# Changing a nanobody against a TfoX family protein

The target, a TfoX family protein from Actinomycetes: MAFDEELAARVRDAVEVRAGGPADEKKMFGGLVFLVNTHMAVGLHHGGGLIMTVGAGGEAAALEHGAVPMERSGWVTVPDEAVADDDALAWWVDTGVAAARARPAKNPRARSVRSGTRP

The starting nanobody, numbered sequentially along its chain: QVQLVESGGGPVEAGGSLRLSCAASGRTDSIYLMAWFRQAPGKEREFLSVLRWSTGKTSIADSVKGRFTMSRDPAKITVYLQMNGLKPEDTAVYYCAARLKLGRSRSGGYRYSIDWGQGTQVTVSS

Structure prediction before any mutation:
Amino acid sequence: MAFDEELAARVRDAVEVRAGGPADEKKMFGGLVFLVNTHMAVGLHHGGGLIMTVGAGGEAAALEHGAVPMERSGWVTVPDEAVADDDALAWWVDTGVAAARARPAKNPRARSVRSGTRP
Amino acid sequence: QVQLVESGGGPVEAGGSLRLSCAASGRTDSIYLMAWFRQAPGKEREFLSVLRWSTGKTSIADSVKGRFTMSRDPAKITVYLQMNGLKPEDTAVYYCAARLKLGRSRSGGYRYSIDWGQGTQVTVSS
């Protein structure tokens, strides 16, 4: 089945407050992804819970707030019960939005204006 | 609350192995997850592995997969970190953590708390 629609509505509201306006959404594989600065800020997984990056080194704080670190550095899952309270949800959305904002925006391949070579 | 005591750290030559232990005591019947982290000087605390207590199932960070393995002894309420092929960059204080599952929130979720051990120093010489 699809993602939890009530959780999605709560996340949407929280992301909009933190992003200063509606964020882009993408439905993917039965889940929903909120994009900020071209990156996934918060994802809802099919079957419940959230997926997000907390940035390298953020896993310890994430664990303290109920998340489970993933094998990929800086990524966590947040079970439904860890975001049942609105304050907890807000904290997680703040975390995911801040992490997405800290990353360089993904650029389409530049056609004319780049200087320097990238690896 | 649980008390966590890490042991098994110390100096080791590059290429060597160590097994760290973390024994839990206190309100151990509420333990939900146990985890290993490490912190090198001037760096953030780095996630290494996590174990779900009820099943013993583990997950390990990509950076140490193939070299580090987490396990448990449920009778001793102890988790282990087996570290093989040690490198100088593995030099750090290694920390054990326990996530406890507390009561439920109004919305049917759970509240959590976490306890940390004091850490054990691992120093890998070249």
């Amino acid at each position: 089945m699809a993602f939890d629609e009530e959780l999605a509505a709560r996340v949407r509201d929280a992301v909009e407050v933190r992003a200063g306006g509606p964020a882009d959404e993408k439905k993917m594989f039965g889940g929903l992804v909120f994009l900020v600065n071209t990156h996934m800020a918060v994802g809802l997984h099919h079957g419940g819970g959230l997926i997000m990056t907390v940035g390298a080194g953020g896993e310890a704080a994430a664990l303290e707030h109920g998340a489970v670190p993933m094998e990929r550095s800086g990524w966590v899952t947040v079970p439904d019960e860890a975001v049942a309270d609105d304050d907890a949800l807000a904290w997680w959305v703040d975390t995911g939005v801040a992490a997405a904002r800290a990353r360089p925006a993904k650029n389409p391949r530049a056609r004319s204006v780049r200087s320097g070579t990238r690896p | 609350q649980v008390q966590l005591v890490e042991s098994g750290g110390g100096p080791v030559e590059a290429g060597g192995s160590l097994r760290l232990s973390c024994a839990a005591s206190g309100r151990t019947d509420s333990i939900y997850l146990m985890a290993w982290f490490r912190q090198a000087p001037g760096k953030e605390r780095e996630f290494l592995s996590v174990l779900r207590w009820s099943t013993g199932k583990t997950s390990i960070a990509d950076s140490v997969k193939g070299r580090f393995t987490m396990s448990r002894d449920p009778a001793k309420i102890t988790v282990y970190l087996q570290m093989n092929g040690l490198k100088p960059e593995d030099t750090a204080v290694y920390y054990c953590a326990a996530r406890l599952k507390l009561g439920r929130s109004r919305s049917g979720g759970y509240r959590y708390s976490i306890d940390w051990g004091q850490g054990t120093q691992v120093t890998v010489s070249s």

All structures and effects on binding described here are computed predictions, not laboratory measurements.

## Arg106→Ser + Ile114→Thr

Problem: Does Arg106→Ser + Ile114→Thr make a better binder than the starting design?

Solution: No, they are predicted to be on par. In the binder's CDR3 loop, neither residue at 106 touches the target steadily. Ile114 rests against target Leu63 and Glu64, whereas the smaller, more polar threonine keeps only Glu64. Binder Tyr112 also leaves target Gly66. The starting design stays.

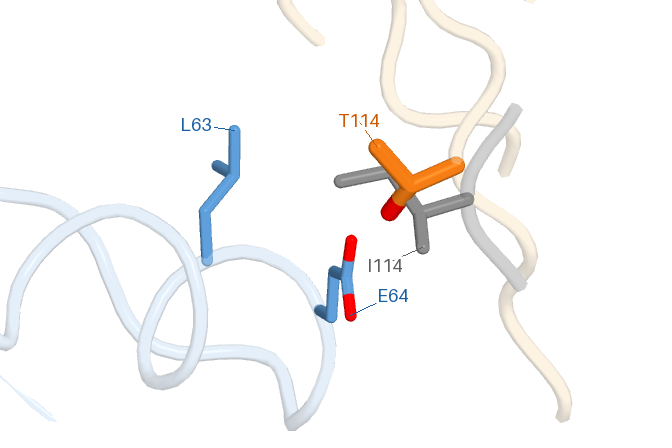
Ile114→Thr, with the old side chain gray, the new one orange, and target Leu63 and Glu64 blue. In every panel, a dashed line is a polar contact in that particular model; the discussion ignores those that don't recur across predictions.

## Val50→Gly + Gly109→Ala

Problem: Determine whether Val50→Gly + Gly109→Ala retains, exceeds or falls short of the starting design's binding.

Solution: It is predicted to fall far short and is dropped. Originally, Val50 grazes target Val68 and Pro69, and Gly109 grazes target Glu81 and Ala84. The variant cannot be placed reliably. Losing valine's hydrophobic bulk may matter, but neither change is tested alone.

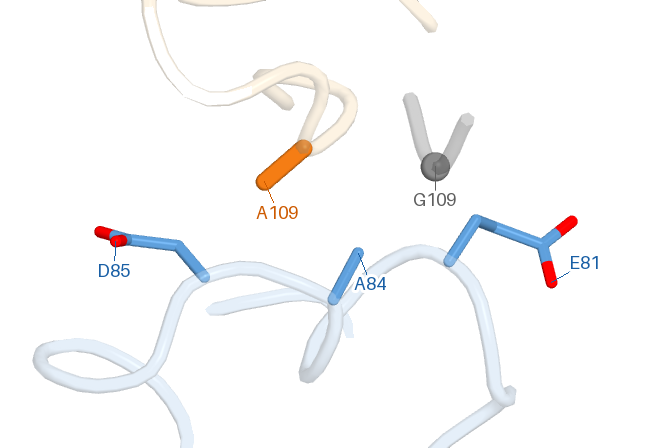
Gly109→Ala beside target Glu81, Ala84 and Asp85.

## Ser105→Thr + Ile114→Val

Problem: Is the Ser105→Thr + Ile114→Val variant a weaker or stronger partner for the target?

Solution: Stronger, the prediction suggests. Ser105 only brushes target Asp85, while threonine, a methyl group larger, packs against it and forms a hydrogen bond. Val114 keeps isoleucine's contacts with target Leu63 and Glu64 using less bulk. Either change could contribute, and both carry forward.

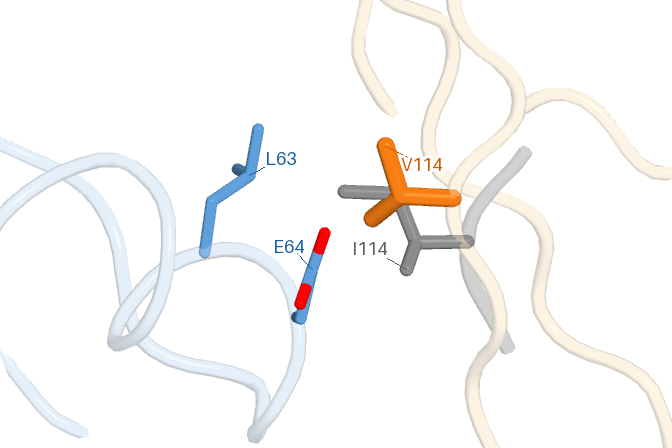
Ile114→Val beside target Leu63 and Glu64.

## Gly108→Leu

Problem: Does Gly108→Leu outperform the best design so far at binding?

Solution: No, they are expected to perform alike. Gly108 in CDR3 skims target Ala84, and leucine reaches target Asp87. Binder Tyr112 gains a backbone hydrogen bond with target Glu64 and contact with His65, but binder Tyr110 leaves target Glu81. These shifts may cancel out, and glycine stays.

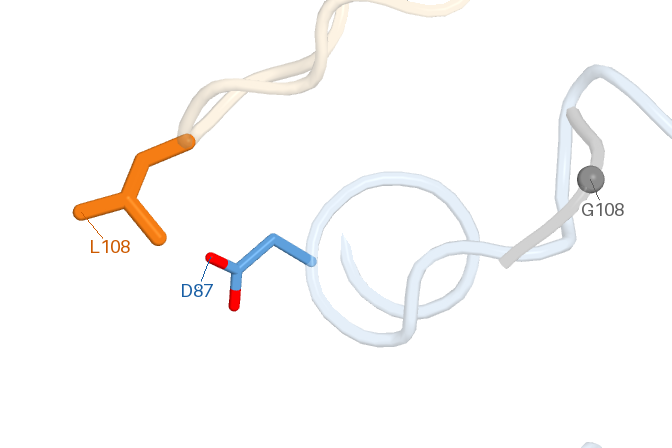
Gly108→Leu near target Asp87, with the old binder laid onto the new pose.

## Ser107→Pro + Val114→Phe

Problem: Does Ser107→Pro + Val114→Phe improve on the best design so far?

Solution: No, it is predicted to be a far poorer binder, with no dependable bound structure, and is discarded. Proline removes the hydroxyl from Ser107, which hydrogen-bonds to target Asp85, and constrains the loop. Phenylalanine may crowd target Leu63 and Glu64, where valine fits. Either could be responsible.

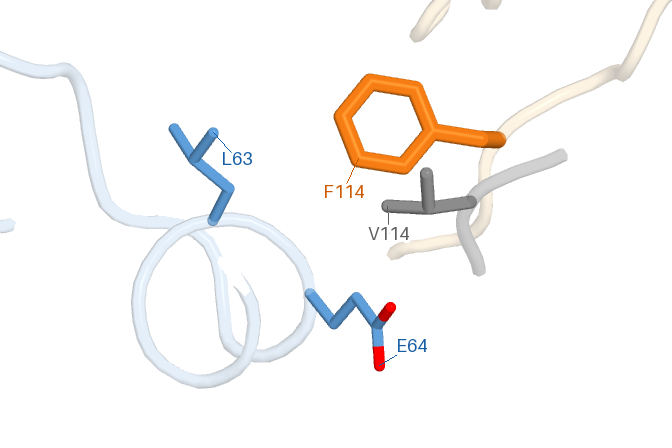
Val114→Phe beside target Leu63 and Glu64.

## Gly109→Leu + Tyr112→Pro

Problem: Does Gly109→Leu + Tyr112→Pro retain, exceed or fall short of the binding of the best design so far?

Solution: It retains the predicted binding but is not adopted. Leu109 finds no lasting contact. Tyr112 meets target Gly66 and Ala82; proline instead lies against Glu64, His65 and Gly66, while binder Tyr110 picks up Ala82. Tolerance of leucine at 109 suggests that Val50→Gly drives the earlier loss.

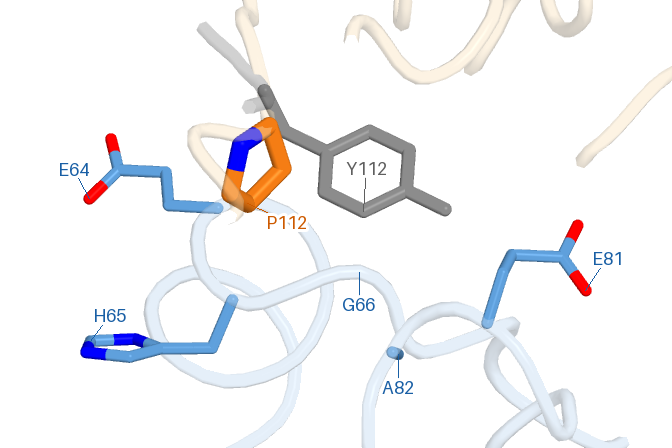
Tyr112→Pro among target Glu64, His65, Gly66, Glu81 and Ala82.

## Tyr110→Arg + Val114→Phe

Problem: Is the Tyr110→Arg + Val114→Phe variant a weaker or stronger partner?

Solution: Much weaker, as modelled, and it is set aside. Tyr110 normally leans on target Glu81, and Val114 on target Leu63 and Glu64. Although arginine complements glutamate's charge, no convincing complex emerges. Both variants containing Phe114 fare badly, which suggests crowding without isolating it.

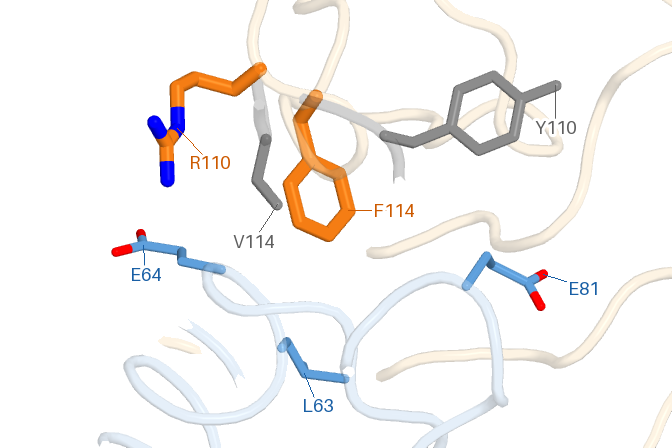
Tyr110→Arg + Val114→Phe with target Leu63, Glu64 and Glu81.

## Tyr110→Ile + Val114→Asn

Problem: Does Tyr110→Ile + Val114→Asn outperform the best design so far?

Solution: No, it is predicted to underperform severely, and its placement is uncertain. Isoleucine removes the aromatic ring beside target Glu81, while asparagine brings a polar amide to the hydrophobic target Leu63. Either could spoil the packing, and neither is kept.

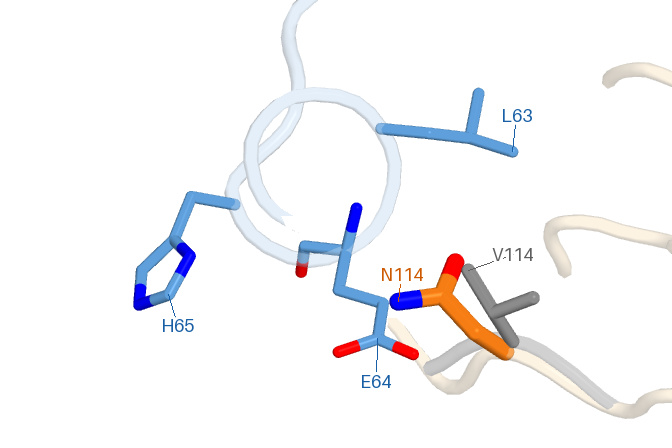
Val114→Asn near target Leu63, Glu64 and His65, with the variant laid onto the earlier design's pose.

## Ala97→Asn

Problem: Is the Ala97→Asn version a better binder than the best design so far?

Solution: No, its computed binding is far poorer, with no trustworthy pose. Ala97, at the base of CDR3, only just reaches target Leu63. A larger, polar side chain may fit badly there or disturb the nanobody's own packing. Alanine stays.

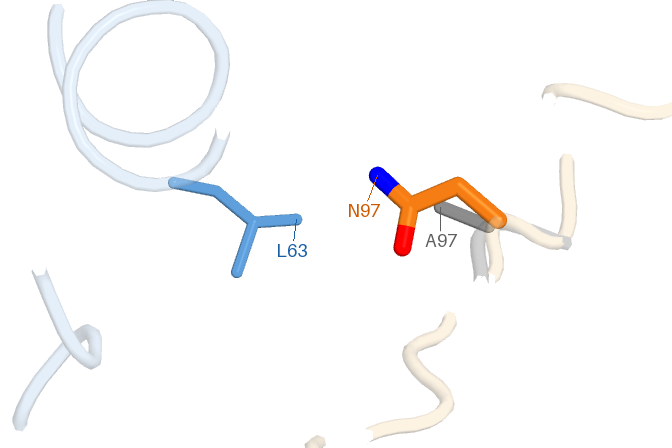
Ala97→Asn near target Leu63, with the variant laid onto the earlier design's pose.

## Lys101→Pro + Val114→Ile

Problem: Determine whether Lys101→Pro + Val114→Ile matches, exceeds or falls short of the best design so far.

Solution: It falls short in predicted binding and is dropped. Proline gives up lysine's faint contact with target Glu81 and may restrict CDR3. Ile114 still meets target Leu63 and Glu64, but binder Trp116 loses its hydrogen bond to Glu64. This variant cannot separate the two changes.

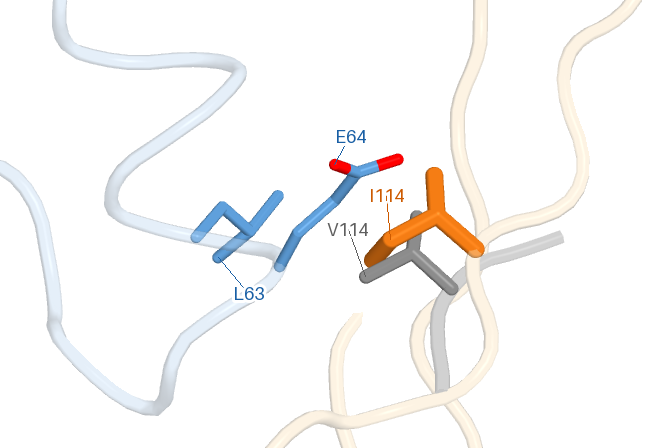
Val114→Ile beside target Leu63 and Glu64.

## Arg99→Gln

Problem: Does Arg99→Gln make the nanobody a weaker or stronger partner?

Solution: Stronger, by prediction, and it carries forward. Arg99 in CDR3 hydrogen-bonds to the target backbone at Leu63, Gly66 and Ala67. Glutamine keeps the bonds to Leu63 and Ala67 and the packing against Leu63 and Gly66.

Binder Leu33 now meets target Val68, while target Glu81 gains packing from binder Lys101 and a backbone hydrogen bond with binder Tyr110. The shorter, neutral side chain may let the surrounding loops settle closer. Binder Trp116 again loses its bond to target Glu64, so that bond seems dispensable.

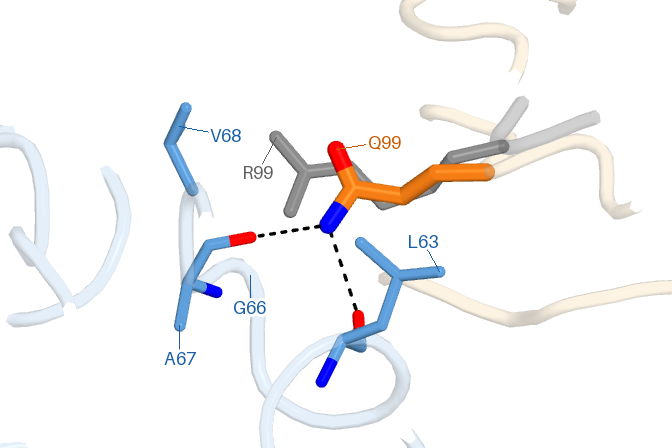
Arg99→Gln with target Leu63, Gly66, Ala67 and Val68.

## Leu33→Glu + Tyr112→Arg

Problem: Does Leu33→Glu + Tyr112→Arg outperform the best design so far?

Solution: No, its modelled binding is far worse, without a credible docked arrangement, and it is discarded. Leu33 in CDR1 covers target Val68, and Tyr112 covers target His65, Gly66 and Ala82. Both changes put charges against largely uncharged surfaces, where shedding water is probably costly.

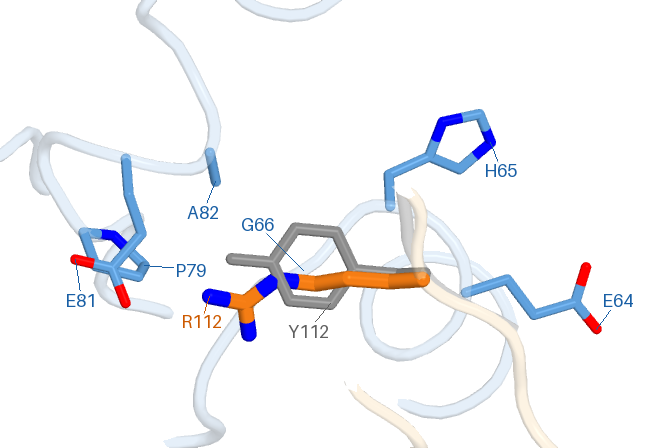
Tyr112→Arg near target His65, Gly66, Glu81 and Ala82, with the variant laid onto the earlier design's pose.

## Leu33→Ile + Tyr112→Val

Problem: Does Leu33→Ile + Tyr112→Val give a better binder than the best design so far?

Solution: No, the prediction puts them on par, so neither change is kept. Ile33 touches target Leu63 as well as Val68, while Val112 keeps only target Gly66. Binder Val50 gains target Val68, and binder Trp116 gains target Leu63 and a hydrogen bond to Glu64. Perhaps offsetting this, binder Thr105 leaves target Asp85, and binder Tyr110 loses its backbone bond to target Glu81.

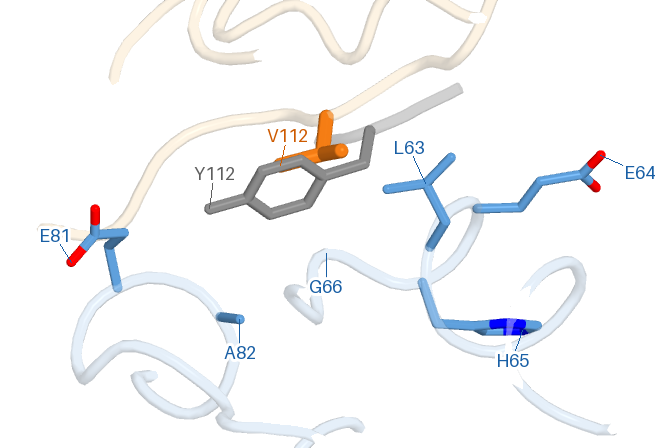
Tyr112→Val near target His65, Gly66, Glu81 and Ala82.

## Val114→Ile

Problem: Does Val114→Ile alone retain, exceed or fall short of the binding of the best design so far?

Solution: It is predicted to fall short, so valine stays. Both residues rest on target Leu63 and Glu64, so the contacts do not explain the difference. The result suggests that valine contributes to the earlier gain from Ser105→Thr + Ile114→Val.

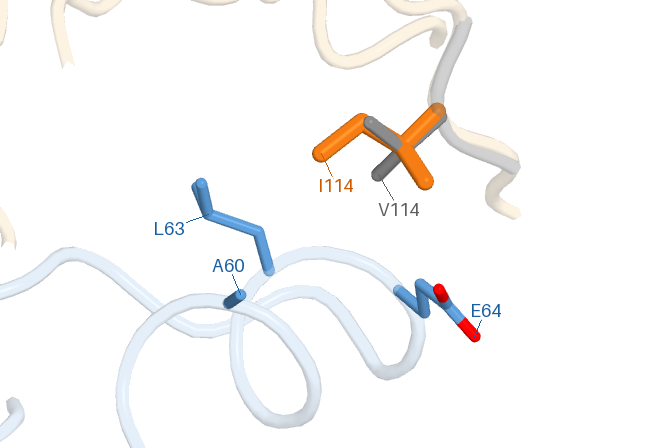
Val114→Ile beside target Ala60, Leu63 and Glu64.

## Tyr32→Asn + Lys101→Ile

Problem: Is the Tyr32→Asn + Lys101→Ile variant a weaker or stronger partner?

Solution: Stronger, according to the prediction, and both changes are kept. Tyr32 in CDR1 brushes target Glu81, and Lys101 packs against that glutamate and forms a salt bridge with it. Neither replacement touches the target consistently. The contacts leave the gain unexplained, and neither change can be credited alone.

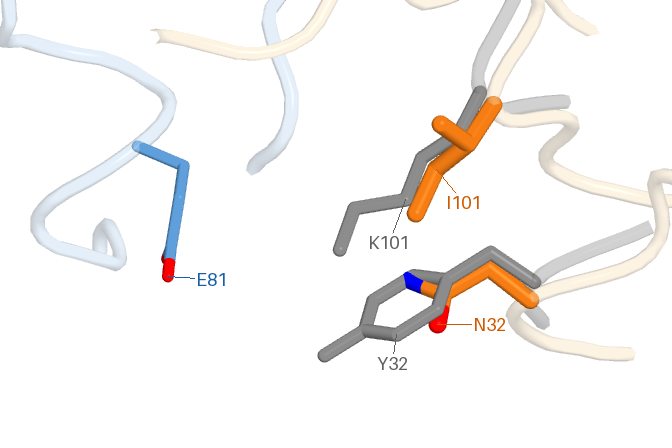
Tyr32→Asn + Lys101→Ile near target Glu81.

## Tyr32→Asn + Arg99→Gln + Lys101→Ile + Ser105→Thr + Ile114→Val

The best design overall carries these changes and is predicted to bind far better than the start: QVQLVESGGGPVEAGGSLRLSCAASGRTDSINLMAWFRQAPGKEREFLSVLRWSTGKTSIADSVKGRFTMSRDPAKITVYLQMNGLKPEDTAVYYCAAQLILGRTRSGGYRYSVDWGQGTQVTVSS

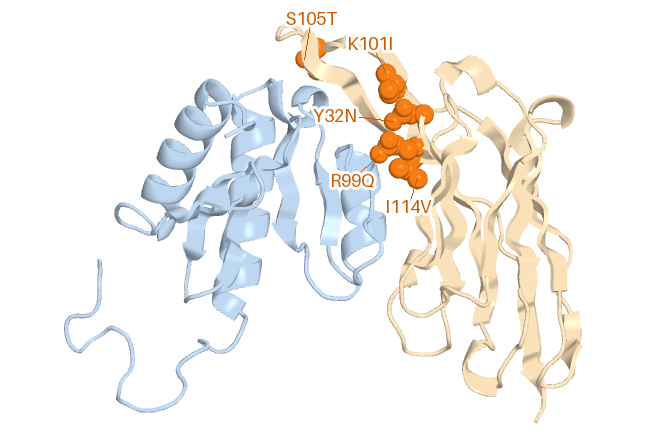
The final complex, with the target pale blue, the binder pale orange and side chains that differ from the start as orange spheres.

The predictions favor hydrophobic cover around the target helix bearing Leu63, supplied by binder framework residues Phe37, Phe47 and Trp116, with Leu33 on nearby target Val68. The framework also holds target Glu71 through a backbone hydrogen bond from Asp62 and a salt bridge from Lys65, though no variant tests these framework positions.

In the binder's CDR3, the clearest preferences are compact valine at 114 and neutral glutamine at 99, bonding to the target backbone. The favored design also offers small hydroxyl side chains at 105 and 107 to target Asp85, and Tyr110 to target Glu81, where a salt bridge appears unnecessary. Binder position 112 tolerates tyrosine, proline or valine in the combinations tried.

The predictions argue against asparagine at binder position 97 and isoleucine at 114. Less certainly, because the changes come in pairs, they disfavor phenylalanine or asparagine at 114, glycine at 50, proline at 107, replacing Tyr110, and placing charges at 33 and 112.